Client: The target is the PTS lactose/cellobiose transporter subunit IIA from Clostridia: MEDMELICLQIISNAGEARSESMAALAAARNSRFDEAGEHLAAAGEKMKEAHHVHTRLITMDASGELDKIGLIMIHSEDIMMGAEITLALAREMVEMYKSRA

The starting minibinder is: MTDEELEEILADFVFAAASSIRAFRAFVAELKKYLTDEQVREVKNEIIETWHNLNPNEPSMTQARKVAKFVVKLLKENN

Consultant: The structures and effects discussed here come from a structural model, so they are plausible predictions that remain unverified.

Client: What does F15L/A18I do in the binder's first helix?

Consultant: Predicted binding is sharply reduced. In the parent, Phe15 rests on target Met82, and Ala18 makes a backbone hydrogen bond to target His55. The model cannot place this candidate reliably, so contacts cannot explain the drop.

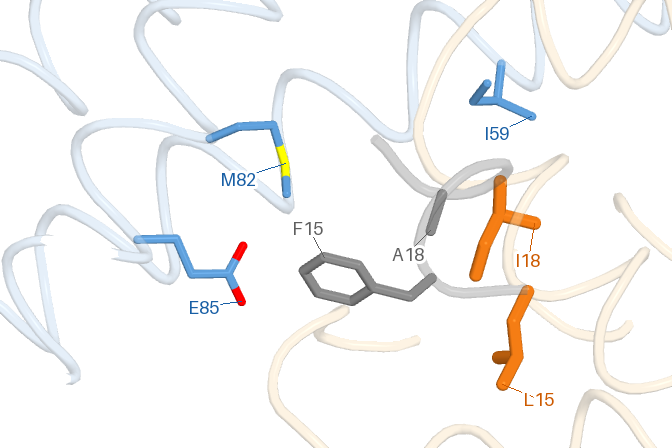
F15L/A18I near target Ile59, Met82 and Glu85, with old side chains gray, new ones orange and target residues blue. Here and below, any dashes link polar atoms that lie close in one sampled model; a bond that most other predictions lack is treated as absent in the text.

Client: And S19H, in the same helix?

Consultant: It ranks better and becomes the parent. Ser19 touches only target Met82, whereas histidine also reaches target His52 and hydrogen-bonds to Glu85. Its larger, polar ring probably suits this partly greasy, partly charged patch.

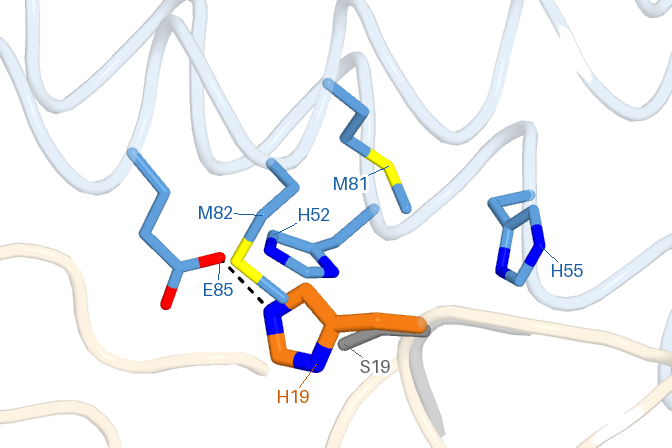
S19H beside target His52, His55, Met81, Met82 and Glu85.

Client: What about I48L/S60H, in the third and fourth helices?

Consultant: Predicted affinity is much lower. Leu48 keeps target Ile59 and adds Thr56, while His60 keeps the hydrogen bond to target Glu85 and adds His52. However, binder Phe24 loses target Ala63, and binder Arg25 loses its bond to target Asp68, so local gains may disturb the fit elsewhere.

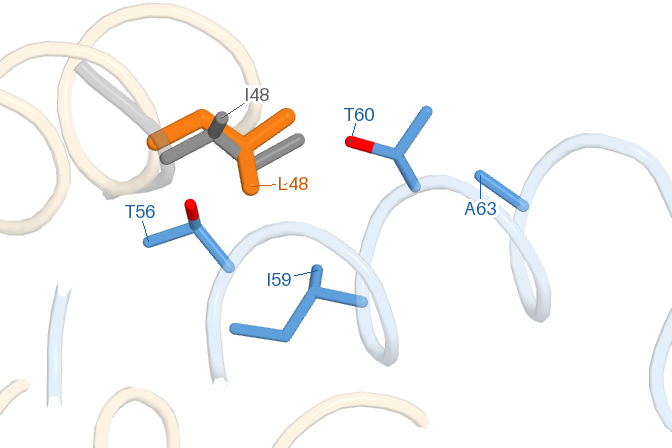
I48L beside target Thr56, Ile59, Thr60 and Ala63.

Client: How does R25K/L54E fare?

Consultant: It ranks far worse, with no dependable bound arrangement. The parent's Arg25, in the second helix, forms a salt bridge with target Asp62 and hydrogen-bonds to the backbone of Leu67 and Asp68. Its loop residue Leu54 lies against target His52. Either edit could be responsible.

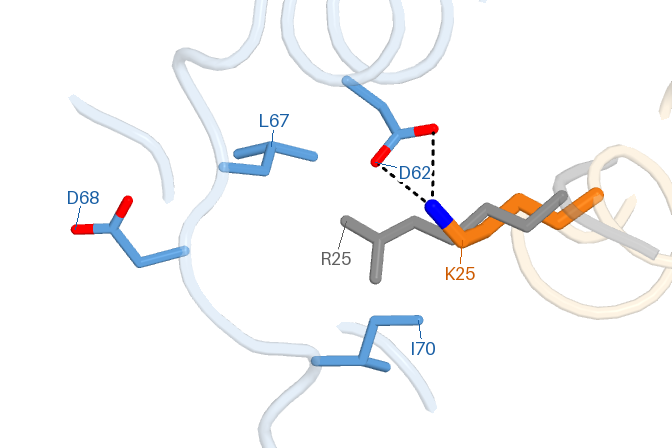
R25K near target Asp62, Leu67, Asp68 and Ile70.

Client: And R25N/S60H?

Consultant: The pair is predicted to be very damaging. Asn25 hydrogen-bonds to target Asp62, but this short, neutral side chain loses the salt bridge and the bonds to the target loop. His60 again touches target His52 and Glu85, and its share of the damage is unclear.

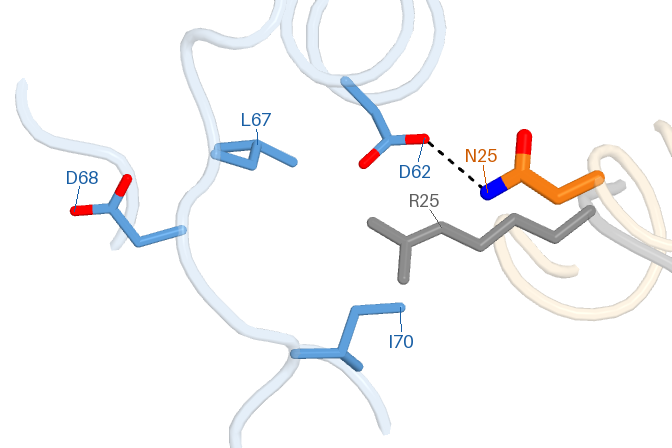
R25N with target Asp62, Leu67, Asp68 and Ile70.

Client: What happens with H52G/E77K?

Consultant: Predicted binding is improved, and both edits carry forward. In the third helix, Gly52 gives up histidine's side-chain contacts with target His53 and Thr56, keeping the backbone bond to His53. Binder position 77, in the fourth helix, has no lasting target contact either way. The contacts don't explain the gain.

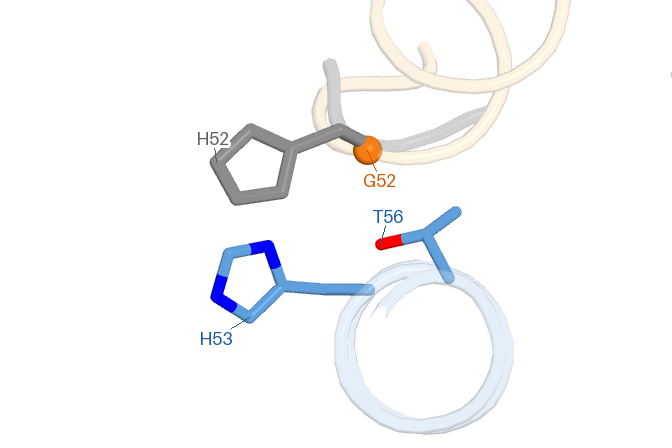
Binder edit H52G beside target His53 and Thr56.

Client: What does S20R/R25L do?

Consultant: This candidate is less likely to bind, by the model. Loop residue Ser20 only grazes the target, while Arg20 meets target Glu78 and forms a salt bridge with Asp79. But Leu25 cannot make arginine's polar bonds, and binder Ile21 and Arg22 lose target Ile70. Those losses seem to outweigh the new bridge.

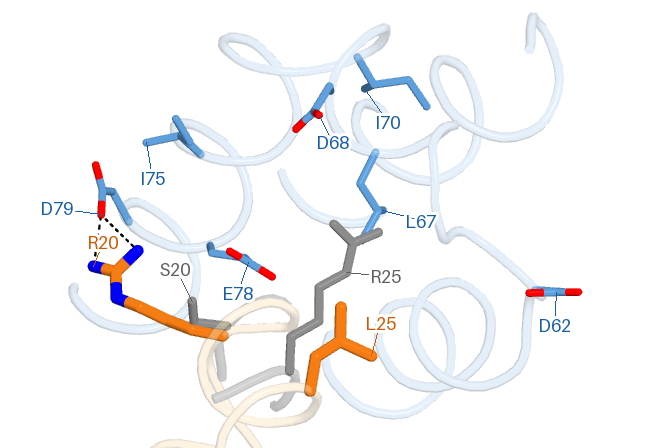
S20R/R25L among target Asp62, Leu67, Asp68, Ile70, Ile75, Glu78 and Asp79.

Client: How about R22V/P56S?

Consultant: It ranks much worse. In the second helix, Val22 keeps target Ile70 but loses Ile75. In the loop, Ser56 trades target Lys49 for a hydrogen bond to Glu46. Removing proline may loosen that loop, though the two effects cannot be separated.

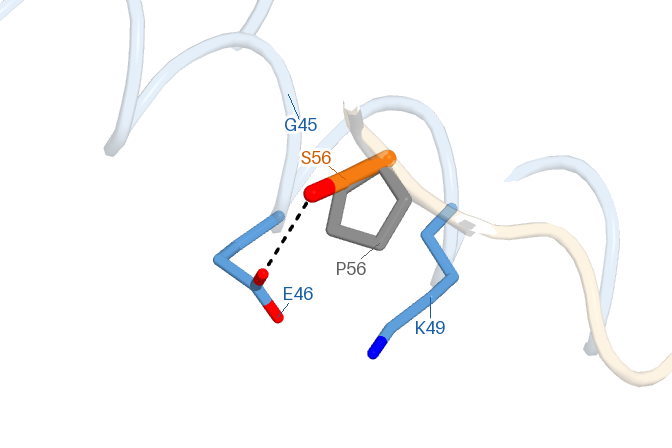
P56S beside target Gly45, Glu46 and Lys49.

Client: And W51D, in the third helix?

Consultant: Predicted affinity is far lower. Trp51 leans on target His52, and aspartate keeps that contact while adding hydrogen bonds to His52 and Thr56. These probably cannot repay the loss of an aromatic ring and the cost of drawing a charge out of water.

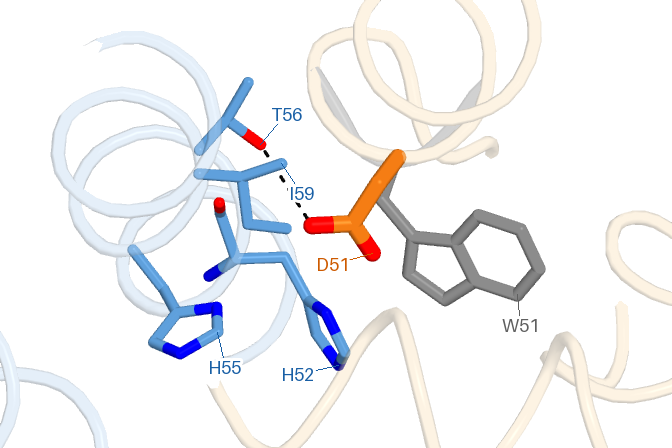
W51D near target His52, His55, Thr56 and Ile59.

Client: What comes of F15V/F24R?

Consultant: Predicted binding is greatly reduced. Val15 loses target Met82. Arg24, in the second helix, retains phenylalanine's contact with target Ile59 and gains a salt bridge to Asp62, while binder Ile48 loses target Thr60. The loss of either aromatic ring may matter.

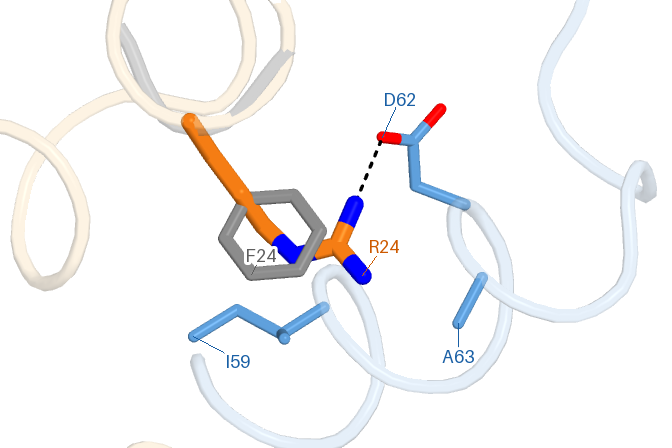
F24R beside target Ile59, Asp62 and Ala63.

Client: And L54K alone?

Consultant: It ranks worse. Both side chains touch target His52, so the contacts leave the cause open. A positive charge may be unwelcome near target Lys49.

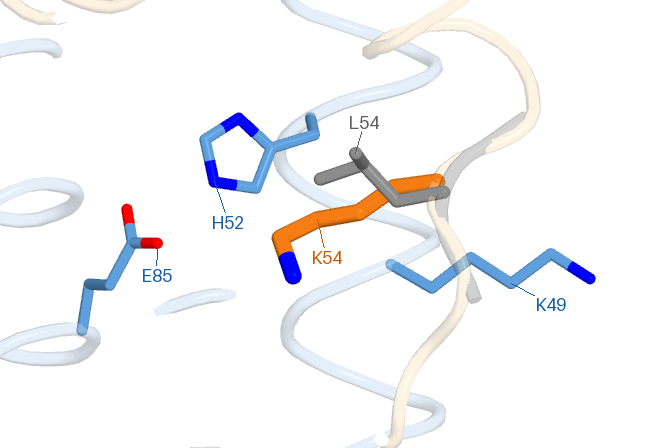
L54K with target Lys49, His52 and Glu85.

Client: What does A18Y do?

Consultant: The model finds it far less likely to bind. The backbone bond to target His55 survives and binder Trp51 gains contacts, but binder His19 and Leu54 both lose target His52. Tyrosine's bulk probably displaces its neighbours.

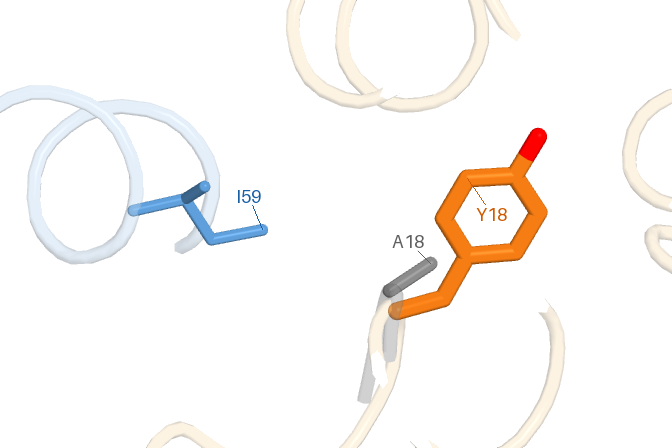
A18Y beside target Ile59.

Client: How does F15I/P56Y compare?

Consultant: It ranks far below the parent. Tyr56 keeps proline's partners and spreads onto target Met48, His52 and Leu88, while Ile15 loses target Met82. That loss or an altered loop could be the cause; a wider footprint is evidently not enough.

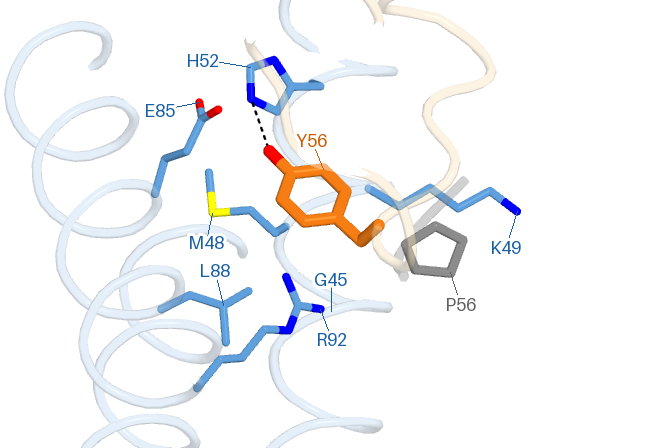
P56Y among target Gly45, Met48, Lys49, His52, Glu85, Leu88 and Arg92.

Client: What about R25H?

Consultant: It is predicted to be severely damaging. His25 hydrogen-bonds to target Asp62 but lacks the salt bridge and the bonds to the Leu67 and Asp68 backbone. As a lone edit, it suggests that arginine's reach, charge and multiple hydrogen-bond donors matter here.

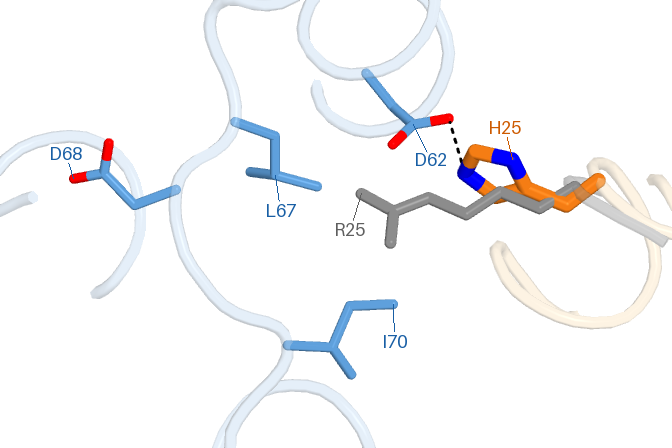
R25H beside target Asp62, Leu67, Asp68 and Ile70.

Client: And F15I/S20T?

Consultant: Predicted affinity is much lower. Thr20 settles against target Glu78 and Met82, where serine made little contact, but Ile15 again leaves Met82. The binder also shifts, and its Arg22 loses target Ile75. The missing ring is a recurring suspect, though never an isolated one.

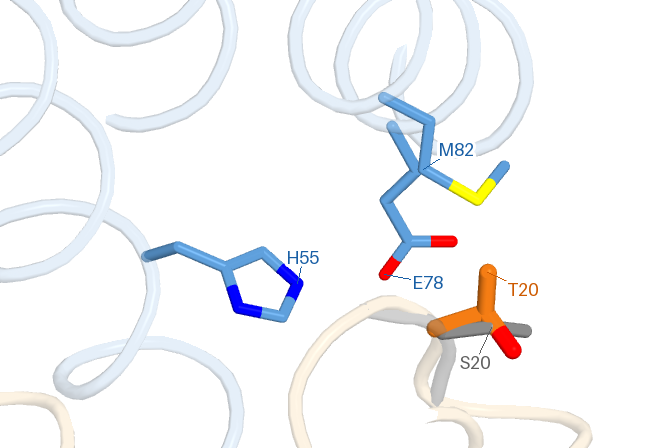
S20T near target His55, Glu78 and Met82.

Client: What happens with H19T/W51N?

Consultant: Modelled binding is strongly reduced. Thr19 touches target Met81 and Met82 but loses His52 and the Glu85 hydrogen bond. Asn51 swaps target His52 for a bond to Thr56. Taking both rings away from that target histidine is probably costly.

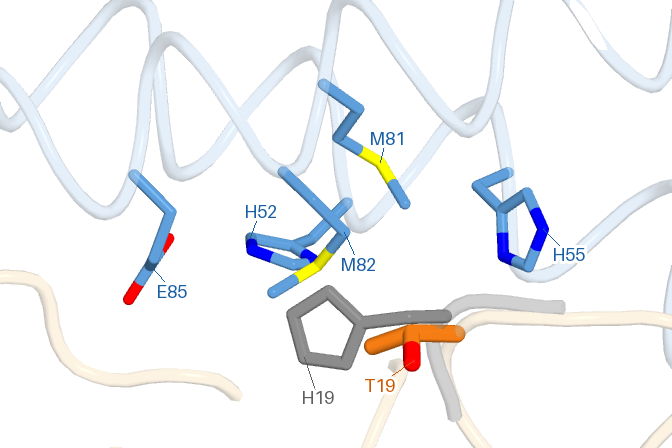
H19T with target His52, His55, Met81, Met82 and Glu85.

Client: And I21R, in the second helix?

Consultant: This candidate ranks far worse. Ile21 nestles among target Leu58, Ile59, Leu67, Ile70 and Met74. Arginine gains a salt bridge to target Asp62 but abandons Leu58, Ile59 and Leu67, and binder Arg22 and Arg25 lose contacts too. This hydrophobic patch appears poorly suited to a charge.

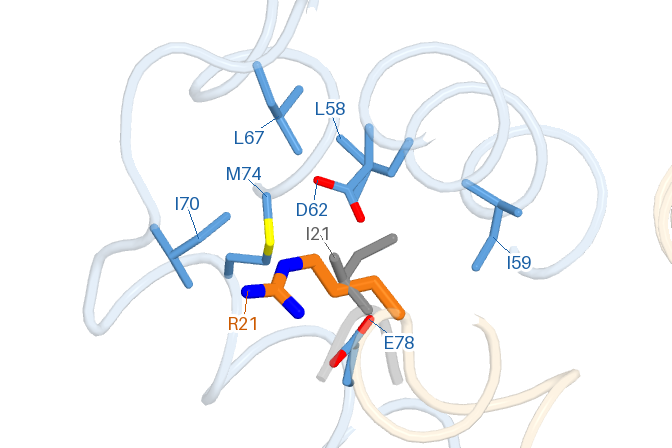
I21R among target Leu58, Ile59, Asp62, Leu67, Ile70, Met74 and Glu78.

Client: What does W51F/L54W do?

Consultant: Predicted affinity is higher, making this the parent. Phe51 only brushes target His52, but Trp54 covers it and extends beyond leucine's reach to target Met48 and Lys49. The broad ring plausibly suits their nonpolar surfaces, although neither edit can take the credit alone.

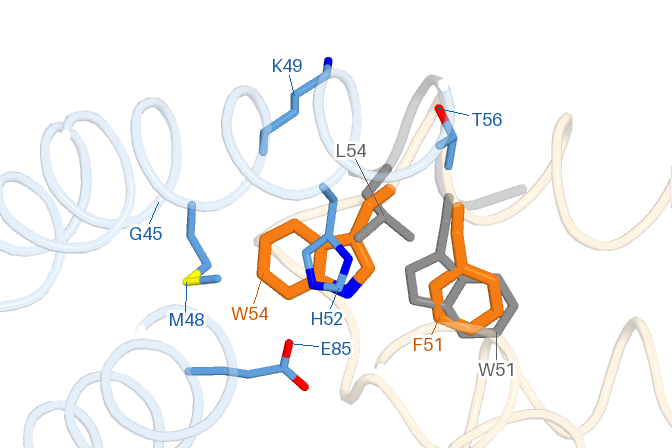
W51F/L54W near target Gly45, Met48, Lys49, His52, Thr56 and Glu85.

Client: How about D37P/N57D?

Consultant: Predicted binding is essentially unchanged, and the parent stays. Position 37, in the binder's third helix, has no persistent target contact before or after. The loop edit at 57 removes only a glancing contact with target Arg92.

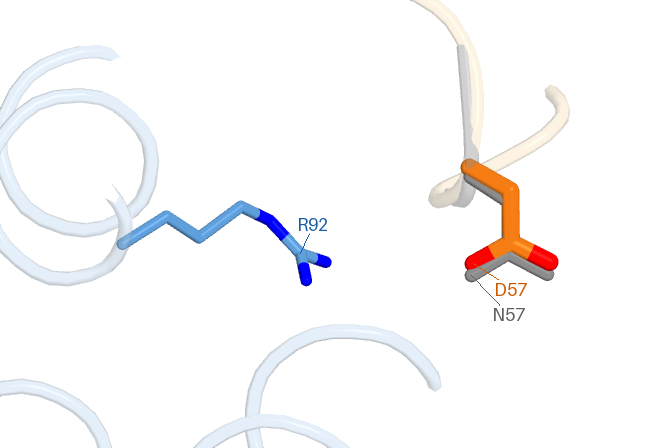
N57D near target Arg92.

Client: Which design is best overall?

Consultant: The one carrying S19H/W51F/H52G/L54W/E77K, which ranks far better than the start: MTDEELEEILADFVFAAAHSIRAFRAFVAELKKYLTDEQVREVKNEIIETFGNWNPNEPSMTQARKVAKFVVKLLKKNN

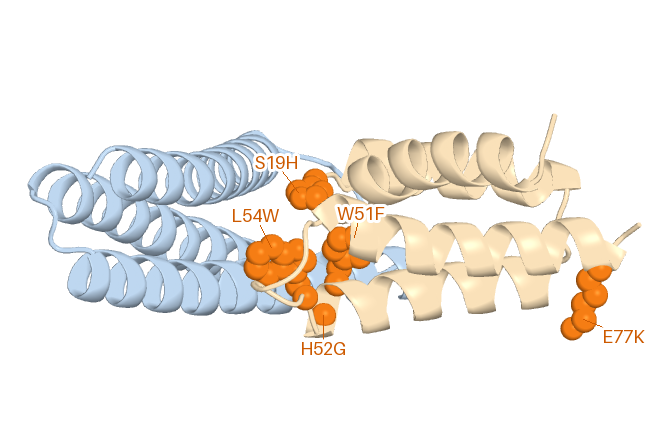
The final complex, with the target pale blue, the binder pale orange and side chains that differ from the start as orange spheres.

Client: So what does this target want from a binder?

Consultant: The predictions favor hydrophobic Ile21 in the patch around target Leu58 and Met74, Phe24 and Ile48 against target Ile59, and Arg25 linking target Asp62 to the nearby loop backbone. They also favor rings: His19 between target His52 and Glu85 and, on evidence from paired edits, Phe15 on target Met82 and Trp54 across target Met48, Lys49 and His52. The best design keeps position 18 small and 51 aromatic, with Pro56 against target Gly45 and Ser60 bonded to target Glu85.

The predictions disfavor replacing Arg25, adding bulk at 18, or introducing the charges tried at 21, 51 and 54. New hydrogen bonds and salt bridges do not appear to compensate for giving up a well-fitted nonpolar side chain.